The target was adenylyl-sulfate kinase from Pseudomonas aeruginosa.

Target sequence: MNPREHGKRSIDNETRSALKRQRPAVIWLTGLSGAGKSTIASALELALFEQKKHTFLLDGDDLRLGLCRNLGYSDEDRTENIRRIAEVAKILLEAGLIVIVATISPFSRDRRLSRELIGIEHFIEVFVDTPLSECERRDPKGLYRKARSGKIENFTGIDSIYETPAQPNITIDTLSEDPDLAVKRIISYLETNQPA

Starting binder sequence: GEEEVEELLSELPASVLLRFFIMYFNPIPKELKEEYRKFIEILEENYEKERIAPEVARKMAEFFRRVKEEKPSLYIVRVSKLGFLVFLAR

Predicted structure:
């Protein structure tokens, strides 16, 4: 639930959510590059669409095409990237949407601040838990090879740190769970922890 | 329709399209797997190109039309995603 509006006459967040016949949430997928975040996010988006839910998928790499095009991969730029994504997610949440965020978001402090901004009751942290070695083996975009050869700097997991979430709402073990199972677990969590 | 999808595909760098196909355009109908694989190869070979060849964009748009026939929900969601990527890139 987003903060209430400050105007004299406004459509409030509960009205927007009721119009869409859904409870808004932010599903925040965190994990290494190549862990499966985008695959799970896109499968979740499709599954929710088929349930007639109103969603929006924010992928960190996509947002670097526009909103975050001026940001690099320094720790400071990564923090600012996450701050901007959280602000957009908050706006979409207030519009009554189920927001899916797929971004590495390597620093615990940035994820914590995002949770505080969005609201603990709406924020669902999903750790897509794929070991670094498996992410490198999969290497779906060839980025790990480029990072190991020095063609990419500040690559998370190679020469920049990833801080494993301490208490995520959901942990997806991608070695034992395919995307469809992961989606079912996330949807089940939404239904159980979002009362009627 | 197909012409609008072709236009969208023509406006993105090969690197962005490669990421789009790898990360978002799944699952792929089995009848289209070979054509999908060929697009991945072309995009990998042209990773640094700002735009794909017009004939490749046309063939990709035909691929989307067949996806629409096989899996309408997948088509709708992924064409919407493609449009959003173009919006961001502009």
């Amino acid at each position: 639930m987003n903060p209430r509006e400050h105007g004299k006459r406004s459509i409030d967040n509960e009205t927007r959510s009721a119009l869409k016949r859904q409870r808004p949430a932010v599903i925040w997928l965190t994990g290494l590059s190549g862990a499966g975040k985008s695959t799970i996010a896109s499968a979740l988006e499709l599954a929710l669409f088929e349930q007639k839910k109103h969603t929006f998928l924010l992928d960190g790499d996509d947002l670097r095409l526009g909103l975050c095009r001026n940001l690099g991969y320094s720790d400071e730029d990564r923090t600012e990237n996450i701050r901007r994504i959280a602000e957009v997610a908050k706006i979409l949440l207030e519009a009554g949407l189920i927001v899916i965020v797929a971004t590495i978001s390597p620093f615990s402090r940035d994820r914590r601040l995002s949770r505080e901004l969005i609201g603990i009751e709406h924020f669902i942290e999903v750790f897509v838990d794929t070991p670094l070695s498996e992410c490198e083996r999969r290497d779906p975009k060839g980025l790990y090879r480029k990072a190991r050869s020095g063609k990419i700097e500040n690559f998370t997991g190679i020469d920049s740190i990833y801080e494993t979430p301490a208490q995520p709402n959901i942990t997806i073990d991608t070695l034992s769970e395919d995307p469809d199972l992961a989606v079912k677990r996330i949807i089940s969590y939404l239904e159980t922890n979002q009362p009627a | 329709g197909e012409e609008e999808v072709e236009e969208l595909l023509s406006e993105l760098p090969a690197s962005v399209l490669l990421r789009f196909f790898i990360m978002y355009f799944n699952p792929i109908p089995k009848e289209l797997k070979e054509e999908y694989r060929k697009f991945i190869e072309i995009l990998e070979e042209n990773y640094e190109k700002e735009r794909i060849a017009p004939e490749v964009a046309r063939k990709m748009a035909e691929f989307f039309r067949r996806v629409k026939e096989e899996k309408p929900s997948l088509y709708i969601v992924r064409v919407s995603k493609l449009g959003f990527l173009v919006f961001l890139a502009r």

All structures and outcomes here came from computational prediction, and none was confirmed by experiment.

## Mutant 1

Changing the binder's M to K at position 23 was predicted to diminish binding greatly. The methionine, on helix 2, had rested against target S38, P140 and K141, with a backbone hydrogen bond to target S42. The mutant could not be placed reliably, so repulsion between its lysine and target K141 was only a possible explanation. The starting design remained the parent sequence.

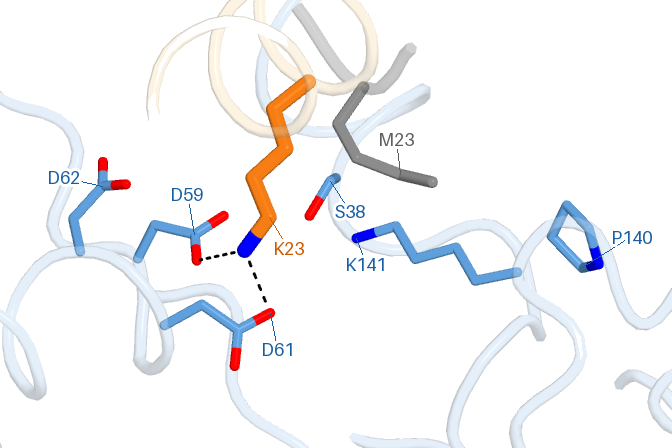
M to K at position 23, with the old side chain gray, the new one orange, and target residues including S38, P140 and K141 blue. Throughout, dashed lines are the polar contacts of just the one model drawn; the text goes by what most predictions agree on, which may be fewer bonds.

## Mutant 2

S to N at position 73 with K to Q at position 81 came out slightly ahead. Both sat on binder helix 5. N73 lay against target F49 and E50 as the serine had, while Q81 replaced a salt bridge to target D62 with a hydrogen bond. That aspartate apparently did not need a charged partner here, although neither substitution could be credited alone. This mutant became the parent sequence.

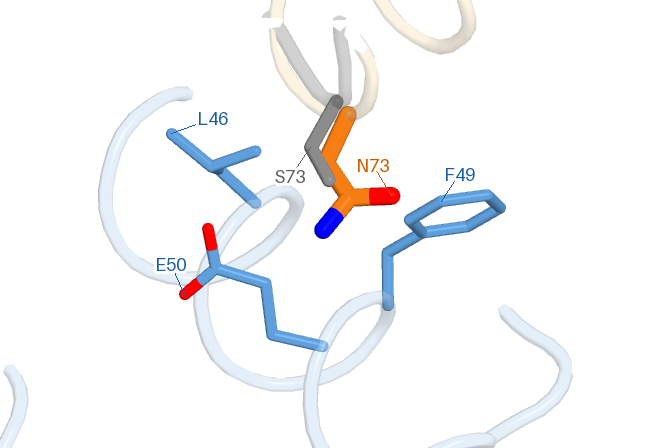
S to N at position 73, beside target L46, F49 and E50.

## Mutant 3

V to M at position 16 plus Y to T at position 24 was far inferior by the score. Binder M16 kept the valine's contact with target L65. Binder Y24 had touched target S42 and L57 and hydrogen-bonded to D59 and D62, whereas the short threonine only grazed S42. Binder R19 also lost its salt bridges to both aspartates. The contacts pointed toward position 24, but the pairing left that unproven.

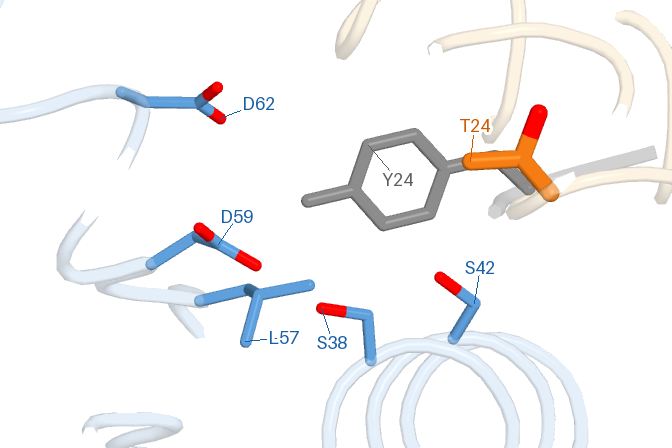
Y to T at position 24, with target S42, L57, D59 and D62.

## Mutant 4

Together, N to Y at position 26, N to S at position 73 and Q to Y at position 81 were predicted to boost binding. Where the asparagine had hardly reached target T39, binder Y26 lay against target T39, A43 and P179. Binder Y81 kept the hydrogen bond to target D62 and added packing against L57 and D62. Restoring serine at 73 left its partners unchanged.

A tyrosine can cover surface while still offering a polar tip, which plausibly suited both sites, though their shares of the gain were unknown. All three substitutions were carried forward.

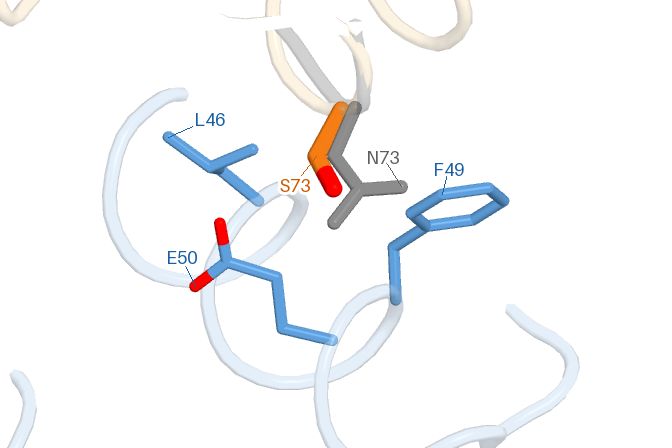
N to S at position 73, near target L46, F49 and E50.

## Mutant 5

P to A at position 27 was superior by the score. Both residues merely brushed target L46, so direct contact did not explain the gain. Nearby, binder M23 gained packing against target S42 and L57 and a backbone hydrogen bond to S42. Binder R19 lost salt bridges to target D59 and D61 but escaped the like charge of K141.

Proline restricts the backbone and lacks an amide hydrogen, so removing it may have let helix 2 settle differently. The alanine joined the parent sequence.

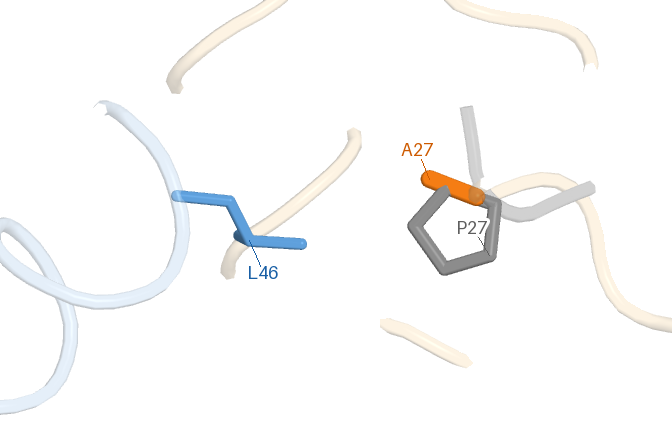
P to A at position 27, next to target L46.

## Mutant 6

With Y to N at position 26 and Y to K at position 81, the design came out far behind in the prediction. These reversions removed the ring that met target T39, P179 and D180 and the ring that met target L57 and D62, each of which had hydrogen-bonded to its aspartate. No dependable binding arrangement emerged, suggesting that the parent sequence relied on at least one of these tyrosines.

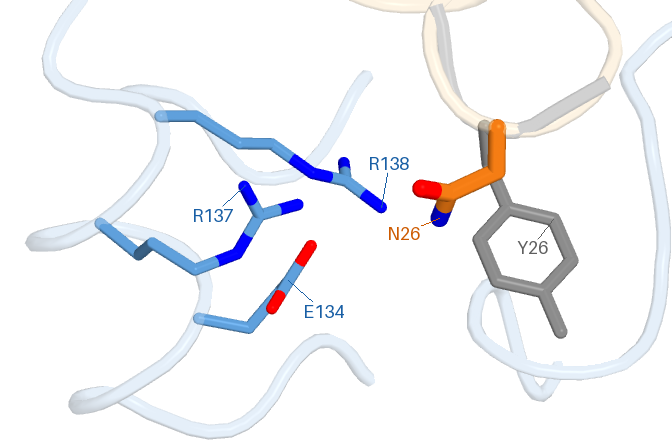
Y to N at position 26, with the parent binder overlaid on the mutant's pose and target E134, R137 and R138 drawn.

## Mutant 7

I to Q at position 76 was predicted to diminish binding. The glutamine still touched target F49, but neighboring binder V77 lost target E45 and L46, while binder F84 picked up target L63. A long, flexible side chain ending in an amide may have seated this part of helix 5 less well against the aromatic ring. The isoleucine stayed.

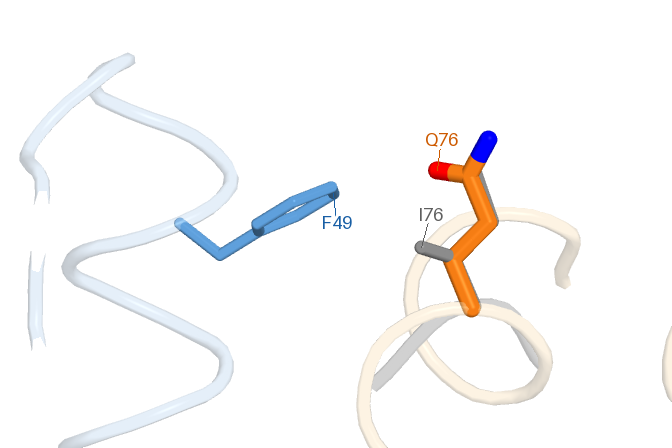
I to Q at position 76, against target F49.

## Mutant 8

I to T at position 76 left the score essentially unchanged. Threonine kept the contact with target F49, although binder M23, V77 and L88 lost contacts with target L57, E45 and L65, respectively. Unlike glutamine, threonine shares isoleucine's branching near the backbone, so shape may have mattered more here than strict hydrophobicity. The substitution was not carried forward.

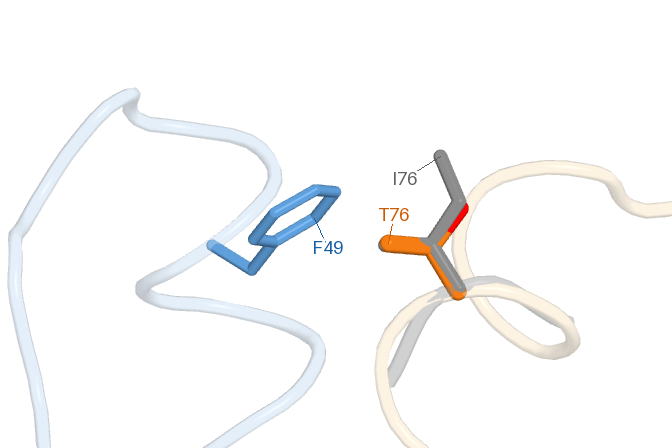
I to T at position 76, against target F49.

## Mutant 9

M to K at position 23, F to Y at position 25 and G to R at position 83 came out about level with the parent sequence, which was retained. Binder positions 25 and 83 had no consistent target contact before or after. K23 kept target S38 and S42, gave up L57 and formed salt bridges with D59 and D62, perhaps offsetting the lost packing.

The same lysine had been very costly in the first mutant. Either the changed parent sequence or the accompanying substitutions could have made the difference.

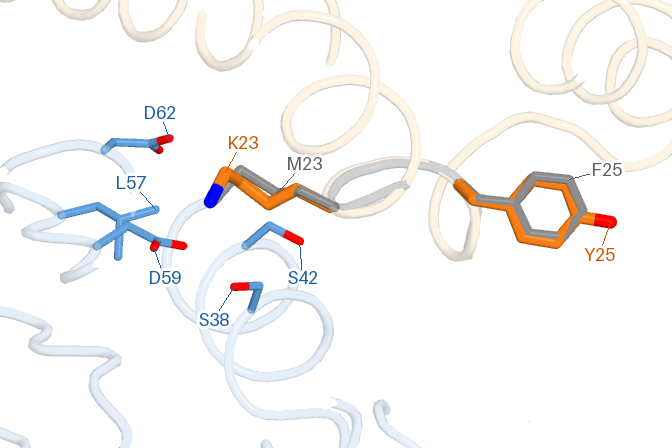
M to K at position 23 and F to Y at position 25, with target S38, S42, L57, D59 and D62.

## Mutant 10

Combining E to W at position 44, Y to W at position 47 and L to H at position 85 was predicted to diminish binding sharply. Binder E44 and Y47 had only skimmed target P140 and K146, respectively, while L85 had leaned on target D62. The mutant's placement was uncertain. Bulky rings at the rim or a polar histidine on helix 5 could have interfered, but the effects could not be separated.

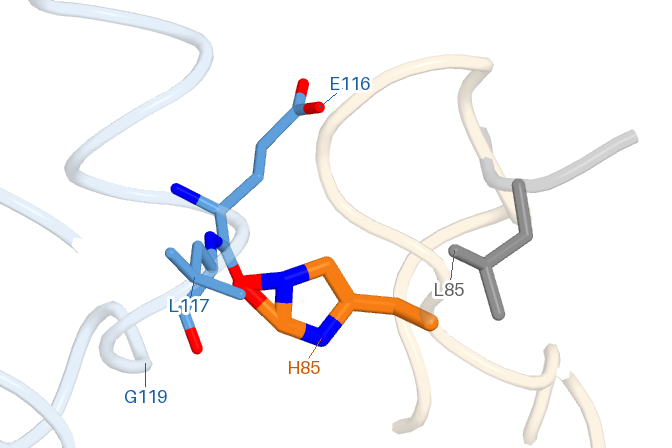
L to H at position 85, with the parent binder superimposed on the mutant's pose and target E116, L117 and G119 shown.

## Mutant 11

Y to H at position 24 with A to Y at position 89 fell far behind. Binder Y24 had contacted target S42 and hydrogen-bonded to E45, and binder A89 had scarcely reached target L65. Histidine might have been too short for that bond, or the new tyrosine too large for its site, but there was no trustworthy model of the complex to decide between them.

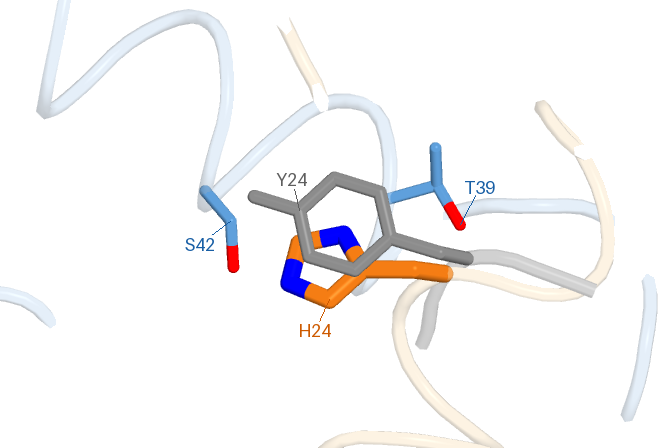
Y to H at position 24, with the parent binder laid over the mutant's pose beside target T39 and S42.

## Mutant 12

The pair R to S at position 19 and Y to W at position 81 was much inferior by the score. Binder W81 retained the tyrosine's contacts, including a hydrogen bond to target D62, and added target F56. Binder S19 offered only a hydrogen bond to target K141, replacing the arginine's packing against D61 and K141 and its salt bridge to D62. Binder Y24 also lost target S42 and E45. Losing the arginine looked the likelier cause, though tryptophan's bulk could have contributed.

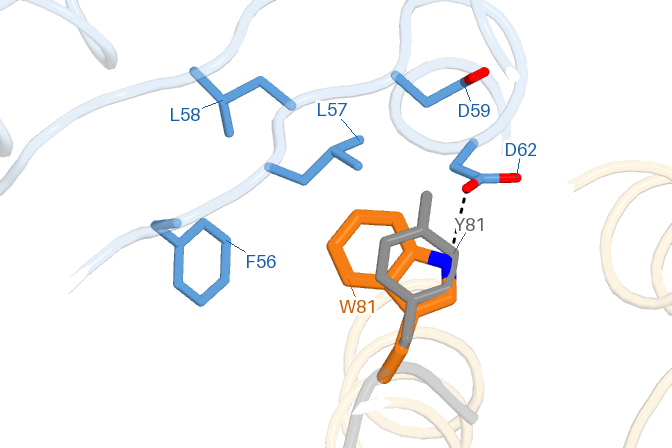
Y to W at position 81, among target F56, L57, D59 and D62.

## Mutant 13

Y to N at position 24 and F to K at position 84 made little difference to predicted binding. Binder N24 hydrogen-bonded to target S42, and K84 stayed against target F56 while bonding to the backbone of L57. Binder Y26 and R78 gained contacts as M23 and Y81 lost some. Lysine's hydrocarbon stem apparently could stand in for the ring in this combination. The parent sequence stayed as it was.

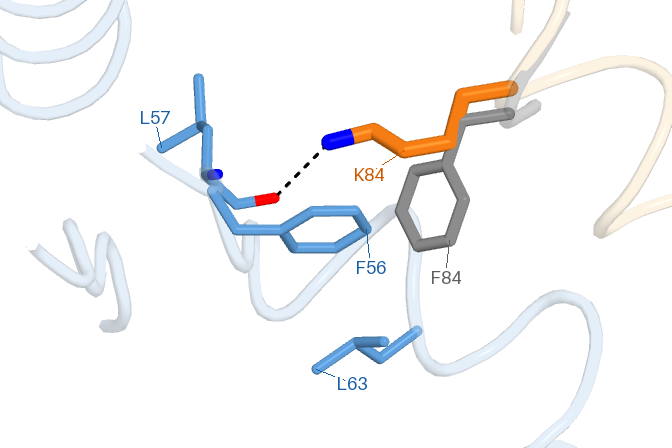
F to K at position 84, alongside target F56, L57 and L63.

## Mutant 14

E to R at position 7 plus Y to H at position 81 was predicted to diminish binding severely. Binder E7 had made no lasting target contact, whereas Y81 had spanned target L57 and D62. The mutant found no convincing position on the target. The smaller, more polar histidine was the natural suspect, although an indirect effect of the charge reversal on helix 1 was not excluded.

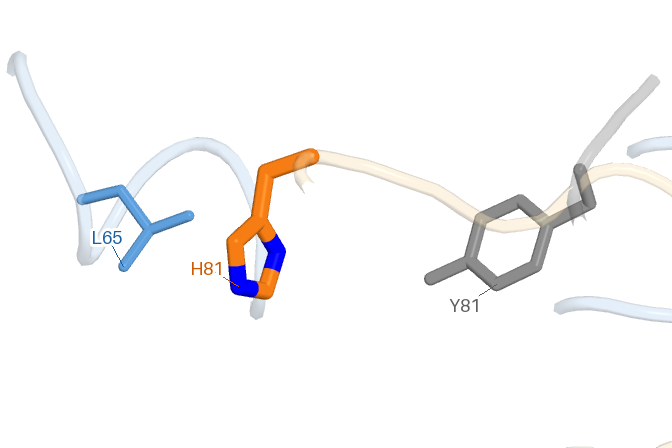
Y to H at position 81, with the parent binder overlaid on the mutant's pose and target L65 drawn.

## Mutant 15

M to K at position 23, E to V at position 70 and S to P at position 73 together came out far behind. Binder M23 had nestled among target S38, S42, L57 and D59, binder S73 had met target F49 and E50, and binder E70 had lacked a stable target partner. The new complex was too uncertain to interpret. Proline could have disturbed helix 5, but the lysine, given its mixed history, or the valine could also have been responsible.

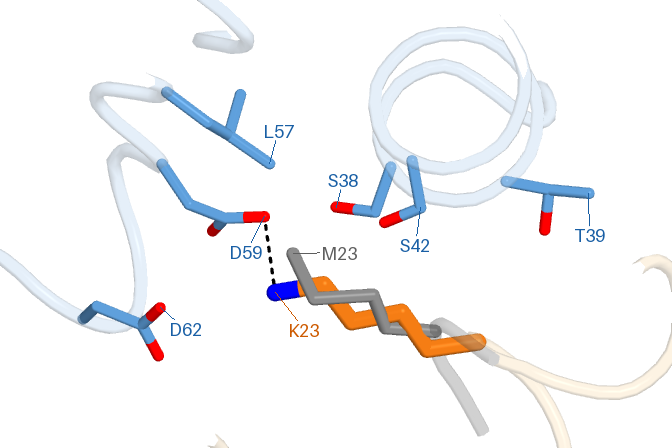
M to K at position 23, with target S38, S42, L57, D59 and D62.

## Mutant 16

On its own, Y to R at position 81 was greatly inferior by the score. The tyrosine had packed against target L57 and D62 and hydrogen-bonded to the latter. Arginine could in principle have paired with that aspartate, yet no reliable complex was predicted. This isolated the importance of binder Y81 in the parent sequence and suggested that a neutral ring with a polar tip fitted better than a long, charged chain.

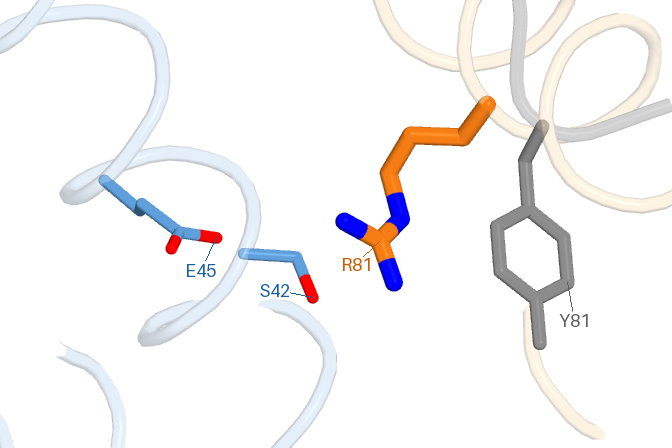
Y to R at position 81, with the parent binder superimposed on the mutant's pose near target S42 and E45.

## Mutant 17

A to Y at position 27 came out behind in the prediction. Alanine had made only glancing contact with target L46, whereas the tyrosine reached target A43, L46 and D180 and hydrogen-bonded to D180. However, binder M23 lost target L57, binder Y24 lost its bond to target E45, and binder Y26 lost target T39. The large ring seemed to win its contacts at its neighbors' expense.

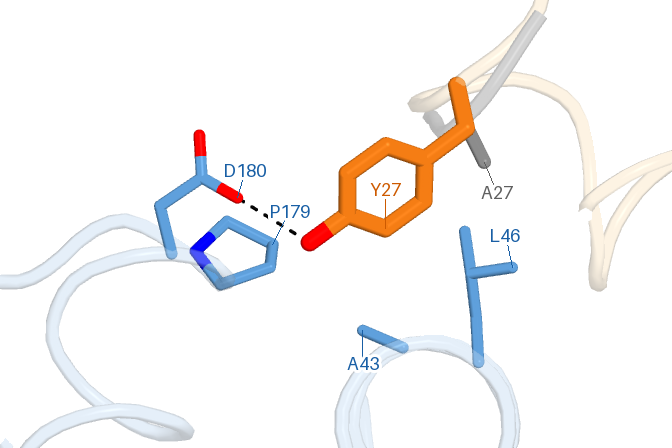
A to Y at position 27, among target A43, L46, P179 and D180.

## Mutant 18

V to L at position 77 was inferior by the score. Both side chains touched target E45, L46 and F49, so the local contacts did not explain the drop. Farther away, binder M23 lost target L57 and binder Y47 gained target K146, hinting that the extra carbon had nudged the binder into a less favorable position.

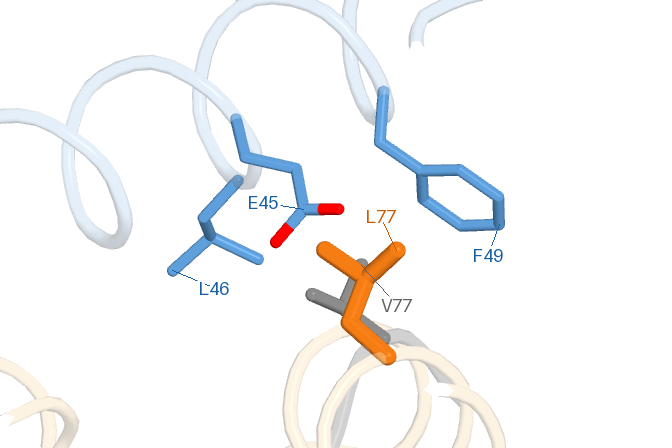
V to L at position 77, facing target E45, L46 and F49.

## Mutant 19

M to R at position 23 was predicted to diminish binding. Like the lysine in mutant 9, the arginine kept target S38 and S42, lost L57 and formed salt bridges with D59 and D62. This time binder Y26 left target P179 and D180 for S42, and binder R19 approached the like-charged target K141. The salt bridges apparently did not repay that rearrangement.

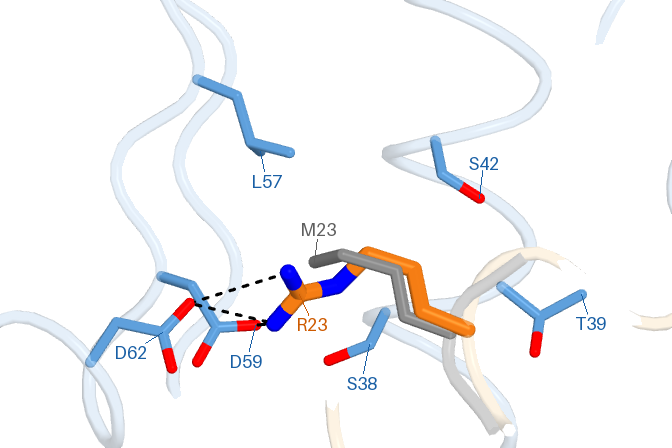
M to R at position 23, with target S38, S42, L57, D59 and D62.

## What the predictions favored

The best design was mutant 5, which was far superior to the start by the score and had a confidently predicted interface. Its net substitutions were N to Y at position 26, P to A at position 27 and K to Y at position 81.

Final binder sequence: GEEEVEELLSELPASVLLRFFIMYFYAIPKELKEEYRKFIEILEENYEKERIAPEVARKMAEFFRRVKEEKPSLYIVRVSYLGFLVFLAR

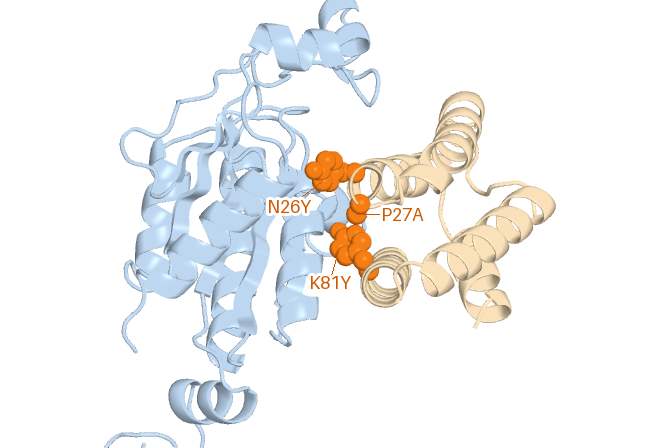
The whole final complex, with the target pale blue, the binder pale orange and the side chains that differ from the start as orange spheres.

Two binder helices carried the modelled interface. On helix 5, the clearest preference was tyrosine at 81, packing against target L57 and hydrogen-bonding to D62. Around target F49, the predictions favored compact, branched side chains: isoleucine or threonine at 76 and valine at 77. Binder F84, L85 and L88 covered target F56, D62, L63 and L65, with lysine tolerated at 84 alongside asparagine at 24.

On helix 2, the favored arrangement had methionine at 23 against target S38, S42 and L57, tyrosine at 26 reaching target T39, P179 and D180, and a small alanine at 27. Binder R19 and Y24 supplied polar links to target D62 and E45, respectively, although neither was changed alone.

The predictions argued against proline or tyrosine at 27, glutamine at 76, leucine at 77 and arginine at 81. They also discouraged adding positive charge simply because the target's surface was acidic: at 23, even new salt bridges did no better than match methionine.